Side-chain replacements in a minibinder against a FeoA-like protein

The target was a ferrous iron transporter FeoA-like domain-containing protein from Sphingomonadales, possibly a single domain of it. Its site combined nonpolar loop and strand residues with charged and polar side chains, some on neighboring helices.

Target sequence: MTLDTFSPNIAAIIDGINWHNLKENEAHRLRSFGFEEGASIYVRHRGILFWRDPIVVQIGRMTIALRAKTARHIMLRPAENQDIGHG

Starting minibinder, 93 residues: GKREKKIMIRAAVKKLFSEMLKLADDKESKRIFKKRKKRALKGVKKGDARMTLENALEALEEFLEKNGPIANMILDLINELLVKVVEILHMPN

A model of the two together, with the target as the first chain:
């Protein structure tokens, strides 16, 4: 399930990132904010009205605004009890 | 209410573009960011969330592409301001 379609307010884990499909500036931005496989992430808002941009996520202590075209390359899975306990 | 929301959004948009303009080092980039700023502020005045955010997001993308390493120095601040605009737009009136 990609980040751009993931339900808001559900704890998730990054399952993978298609770095090849991202422009260099967006890939750098994601890496700078700690986007990597296994990172805990949380969708706060997904779009405004009929516009699917931007998607606001929480990763670590940061809140990040992404374009849907970027978010579609980030795969998520719902967090499970063992993922929450990992810390 | 709506008036306070517009004041907060306008201030955040002005601050966002001010930071990008400080770091733009060529006439063409400055021209583009000033044009995007005018359009984003017009969106605020009209209560048009898409017009406001589309212009801010496009400007950010152009800024990051042209100013790569330098943009990293203030990336957290720029992102904080952008998120603030988005979160204000999601607030109840």
């Amino acid at each position: 399930m990609t980040l751009d379609t993931f339900s808001p307010n559900i704890a998730a884990i990054i399952d993978g990132i298609n770095w090849h499909n991202l422009k260099e500036n967006e890939a750098h931005r994601l890496r700078s904010f700690g986007f990597e496989e296994g990172a805990s992430i949380y969708v706060r808002h997904r779009g405004i009205l009929f516009w699917r941009d931007p998607i606001v996520v929480q990763i670590g202590r940061m809140t990040i605004a992404l374009r849907a075209k970027t978010a579609r390359h980030i795969m998520l899975r719902p967090a499970e009890n063992q993922d929450i306990g990992h810390g | 209410g709506k008036r306070e929301k517009k004041i907060m959004i306008r201030a955040a948009v002005k601050k966002l573009f001010s930071e990008m303009l400080k770091l733009a080092d060529d006439k063409e980039s400055k021209r583009i960011f000033k044009k995007r700023k005018k359009r984003a502020l017009k969106g605020v005045k009209k209560g048009d969330a898409r017009m406001t955010l589309e212009n801010a997001l496009e400007a950010l993308e152009e800024f990051l592409e042209k100013n790569g390493p330098i943009a990293n120095m203030i990336l957290d601040l720029i992102n904080e301001l952008l998120v603030k605009v988005v979160e204000i737009l999601h607030m109840p009136n």

Binder helix 3 lay against target I48, W51 and R67, while helix 4 ran from target H28 and R29 across T63 and A65 to H45. All structures and binding outcomes described here were computed, and none was measured. Each design was made from, and compared with, the best design so far.

1. E61G and E65W were made together in helix 3. E61 had formed salt bridges with target R67 and K69, near the like-charged E26, while E65 had grazed target N25. The design ranked far lower and was discarded. It could not be placed reliably on the target, perhaps because glycine removed the charge pairs and loosened the helix, although tryptophan may have contributed.

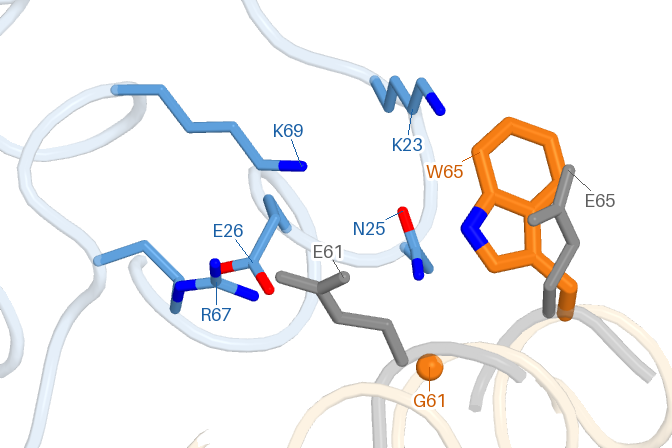
E61G and E65W laid onto the earlier pose, with old side chains gray, new ones orange, and target K23, N25, E26, R67 and K69 blue. These views use one predicted model apiece and draw its polar contacts as dashes; a bond that most other predictions lack is treated as absent in the text.

2. V83T altered a helix 4 valine resting against target T63, I64 and A65. The replacement was predicted to be neutral and was not kept. Threonine retained only the T63 contact, its similar shape apparently sufficing.

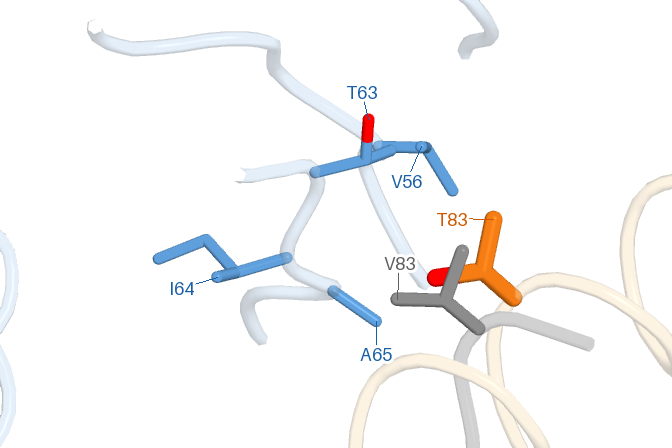
V83T beside target V56, T63, I64 and A65.

3. N72Q lengthened a helix 4 residue that had touched and hydrogen-bonded to target H28. The predicted effect was positive, and Q72 was carried forward. Glutamine only brushed target S32 and F33, while binder D76 gained contact with target M62. These contacts did not clearly explain the gain.

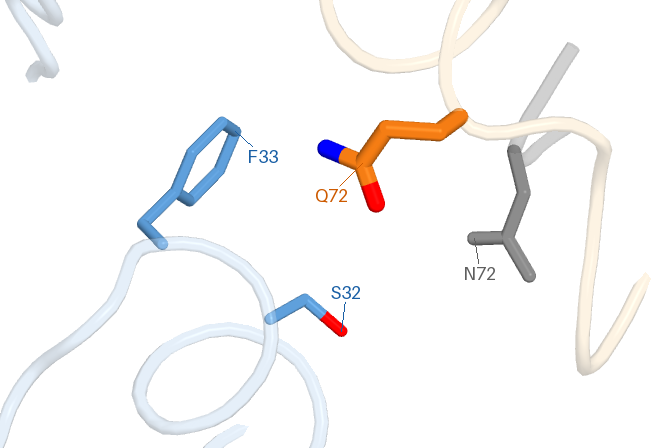
N72Q near target S32 and F33, with the old binder laid onto the new pose.

4. E58Q and E61D changed two helix 3 glutamates, both salt-bridged to target R67. The design ranked about the same and was set aside. Q58 scarcely reached R67, but D61 paired with target R67 and K69; among other shifts, binder E54 lost its salt bridge. Retaining an acid at position 61 may have been enough.

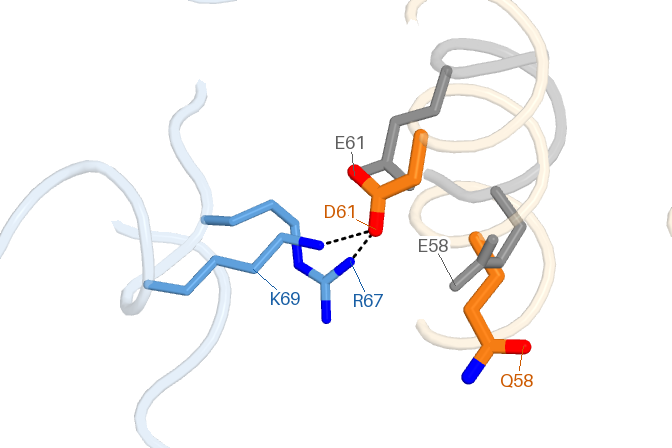
E58Q and E61D with target R67 and K69.

5. E61A trimmed the glutamate that lay against target R67 and paired with its charge. This was computed to be strongly unfavorable, and E61 stayed. No dependable binding pose emerged. Since alanine suits helices, the likely cause was the missing acidic side chain.

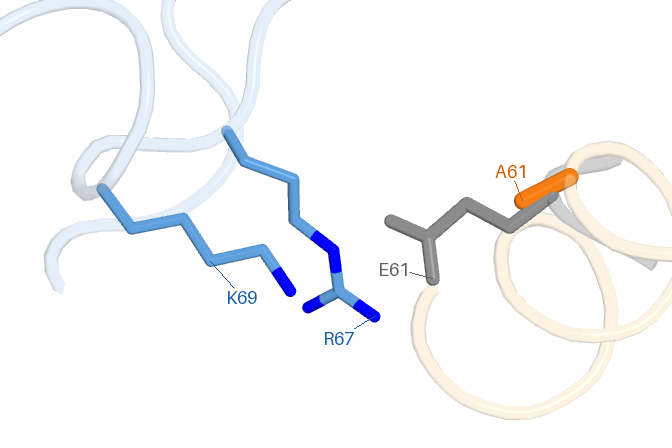
E61A laid onto the earlier pose, near target R67 and K69.

6. Q72Y put an aromatic ring where glutamine had lightly touched target S32 and F33. The predicted effect was neutral, so Q72 remained. Tyrosine lay against target N25 and H28, and binder E61 gained a salt bridge to target K69, while D76 left target M62. Position 72 seemed to accommodate quite different side chains.

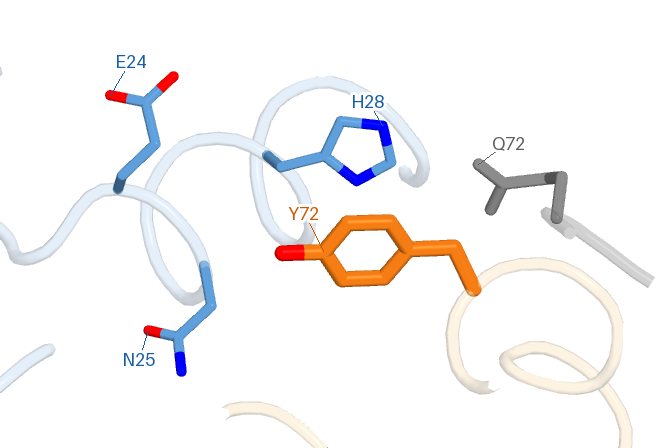
Q72Y near target E24, N25 and H28, with the old binder laid onto the new pose.

7. E54L replaced a helix 3 glutamate that contacted target W51 and paired with target R67. It was predicted to be highly deleterious and was dropped. The binder's placement became uncertain, suggesting that a nonpolar side chain could not substitute for the acid beside this arginine.

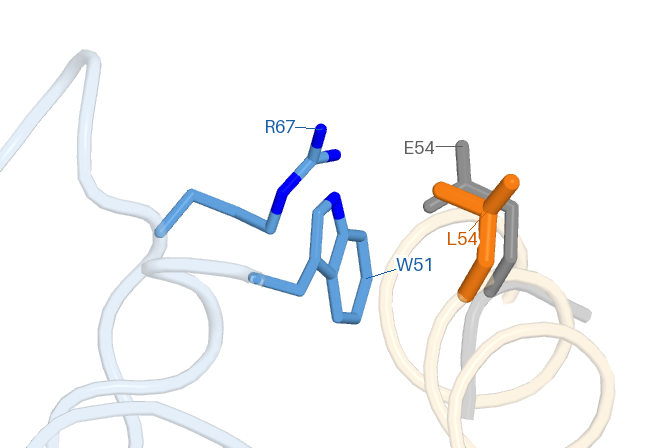
E54L with target W51 and R67.

8. R50M exchanged a helix 3 arginine lying against target W51. The design ranked lower, and R50 was retained. Methionine still met W51, although binder D76 lost target M62. Arginine may have offered the ring a cation–π interaction that methionine could not.

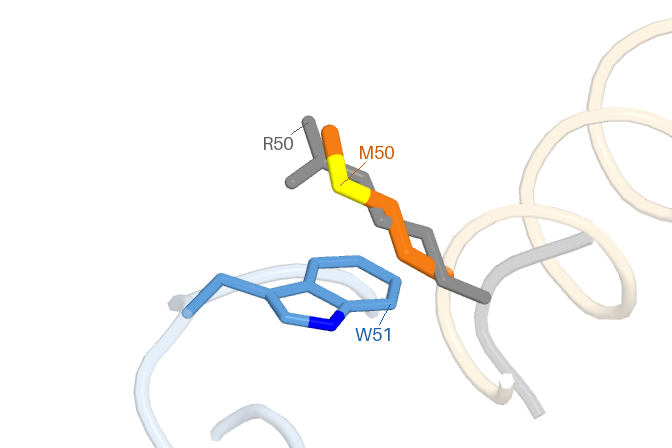
R50M beside target W51.

9. E54V and E61K replaced two acidic partners of target R67, the first also touching target W51. The predicted effect was strongly negative, and neither was kept. No reliable complex was obtained, plausibly because lost salt bridges were compounded by lysine facing a positive patch, though the contributions were not separated.

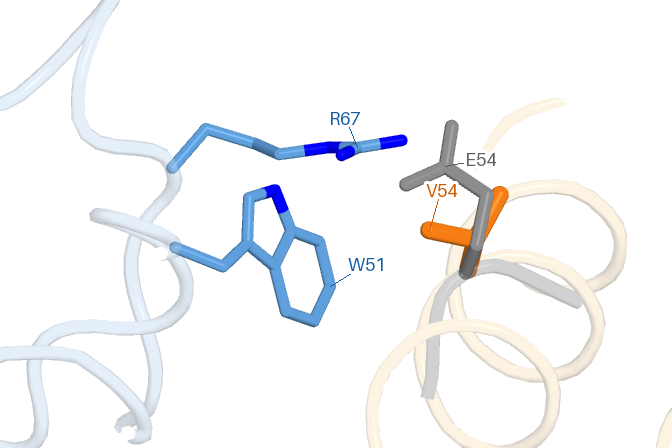
E54V laid onto the earlier pose, near target W51 and R67.

10. A49D and L57K introduced charges into helix 3, where A49 had skimmed target I48 and W51, and L57 had nestled against target W51 and R67. The pair was computed to be very unfavorable and was rejected. The binding mode was unresolved. Either charge might have been costly to bury against this largely nonpolar loop.

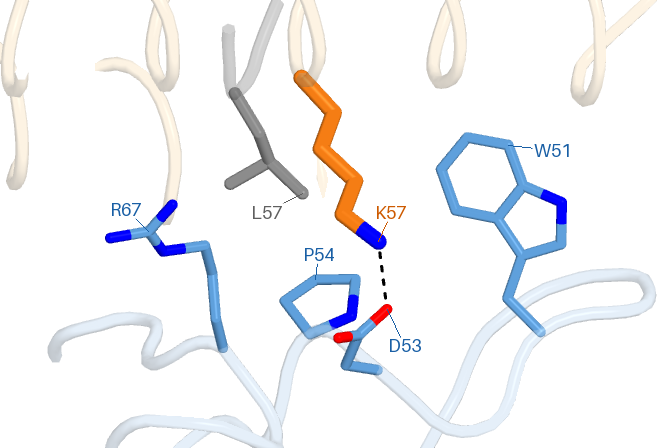
L57K among target W51, D53, P54 and R67.

11. E61T placed a small polar residue where glutamate had bridged to target R67. The design ranked far lower and was abandoned. No trustworthy pose was found, suggesting that a hydroxyl could not stand in for the negative charge.

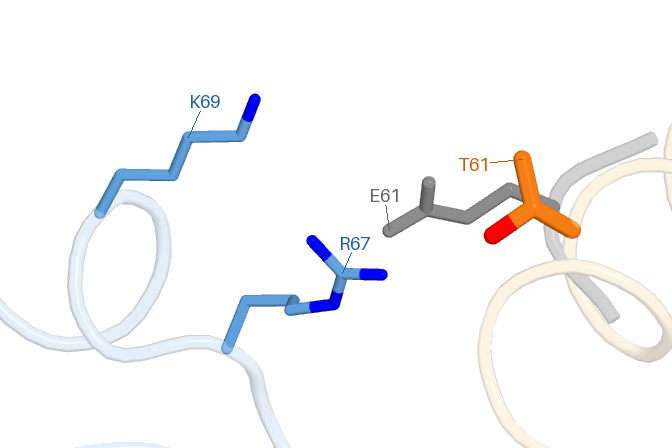
E61T with target R67 and K69.

12. N67D added a charge in the binder loop between helices 3 and 4, where asparagine had made no lasting target contact. It was predicted to be highly beneficial, giving a new best design so far. D67 only grazed target N25, but binder L64 gained a backbone hydrogen bond to N25 and contact with target E26, and E61 paired with target K69. Helix 4 lost contacts with target F33 and M62. The benefit was probably indirect, through a reseating of the end of helix 3.

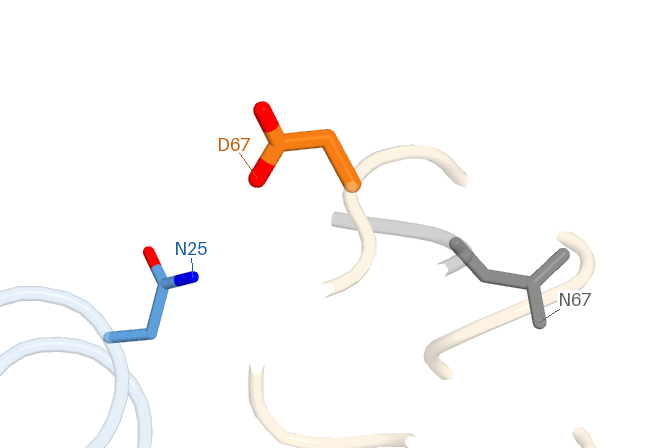
N67D beside target N25.

13. E61R reversed the charge of the residue now bridging target R67 and K69. The replacement was computed to be severely unfavorable and was discarded. The binder had no well-defined placement, consistent with repulsion replacing attraction at these basic residues.

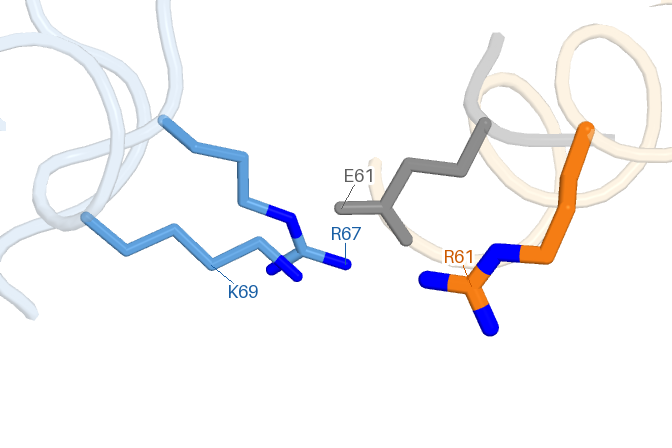
E61R laid onto the earlier pose, near target R67 and K69.

14. L60M and F63M changed two helix 3 residues without persistent target contacts. The design ranked higher, and both were carried forward. M60 lightly touched target A65 and R67, while M63 stayed off the interface. Target N25 gained hydrogen bonds with binder D67 and the K66 backbone, losing one with the E65 backbone. Flexible methionines may have let the loop settle, but neither could be credited alone.

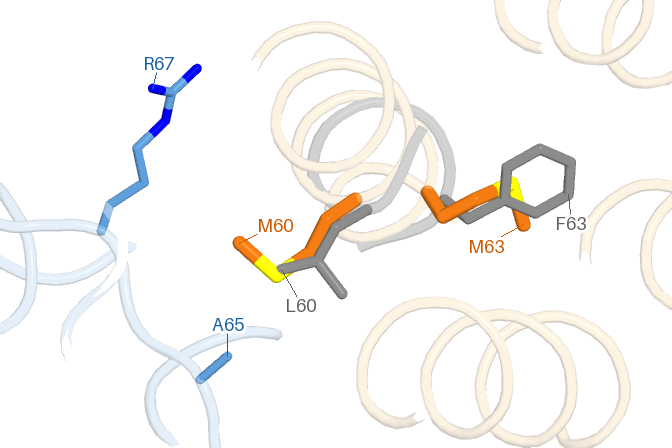
L60M and F63M with target A65 and R67.

15. K66Y and L82W introduced aromatic residues into the loop and helix 4. The K66 backbone had hydrogen-bonded to target N25, and L82 had rested on target A65. The predicted effect was strongly negative, so both were dropped. Y66 merely brushed N25, whereas W82 reached target P54, A65, L66 and R67, and binder L57 lost target W51. Crowding by tryptophan, the lost hydrogen bond, or both may have been responsible.

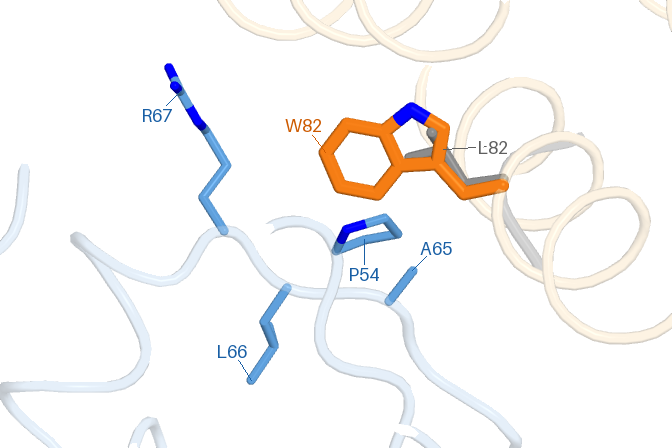
L82W among target P54, A65, L66 and R67.

16. D48N neutralized a binder loop residue with no sustained target contact. The ranking was essentially unchanged, and D48 stayed. Asparagine likewise remained clear of the target, which probably explained the indifference.

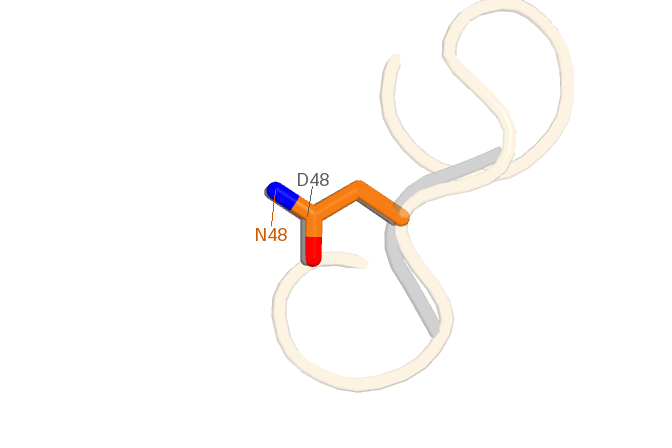
D48N, with no target residue close enough to draw.

17. E65Q removed the charge from a helix 3 residue salt-bridged to target K23. It was predicted to be neutral and was not adopted. Glutamine made only glancing contact with target K23 and N25, suggesting that this salt bridge contributed little.

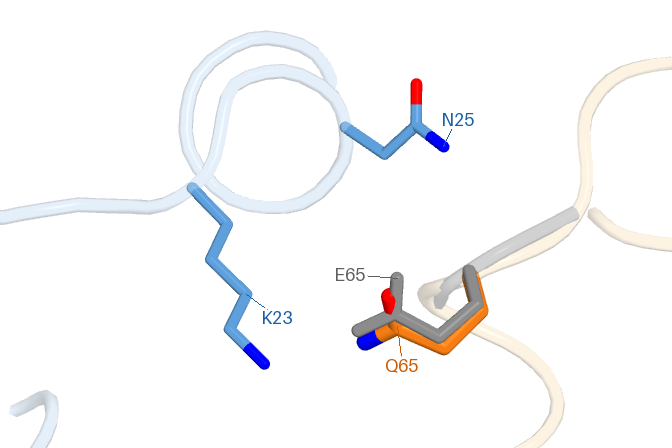
E65Q with target K23 and N25.

The best design overall was design 14, which carried L60M, F63M, N67D and N72Q. It ranked far higher than the start, and its interface was predicted with confidence.

Final sequence: GKREKKIMIRAAVKKLFSEMLKLADDKESKRIFKKRKKRALKGVKKGDARMTLENALEAMEEMLEKDGPIAQMILDLINELLVKVVEILHMPN

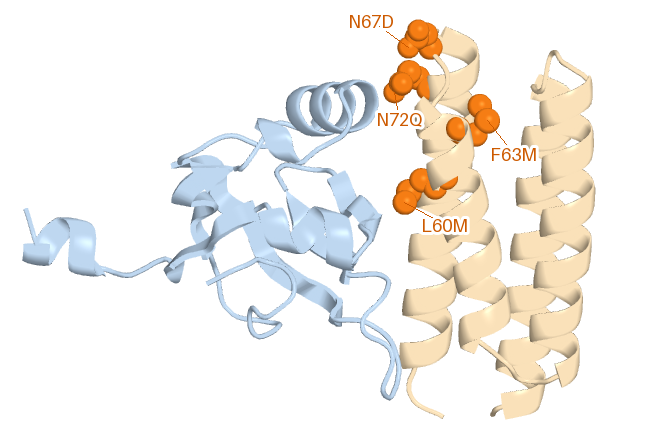
The final complex, with the target pale blue, the binder pale orange and side chains differing from the start as orange spheres.

The predictions most clearly favored acidic binder residues facing target R67 and K69. Position 61 accepted glutamate or, alongside E58Q, aspartate, and position 54 favored glutamate over leucine. Around target I48, W51 and P54, the preferred design kept nonpolar L53 and L57, with arginine favored over methionine at position 50. Near target N25, the predictions favored aspartate at binder position 67, together with the methionine pair at 60 and 63.

On helix 4, glutamine was preferred to asparagine at position 72, and tyrosine did about as well as glutamine. Binder L82, V83 and V86 covered the target's strands, with threonine tolerated at 83. N79 hydrogen-bonded to the target backbone, and D76 and E87 paired with target R29 and R44, although these polar positions were never varied. The predictions argued against uncharged or basic residues at 61 and nonpolar ones at 54 and, on the weaker evidence of paired replacements, against charges at 49 and 57 or bulky aromatics at 66 and 82.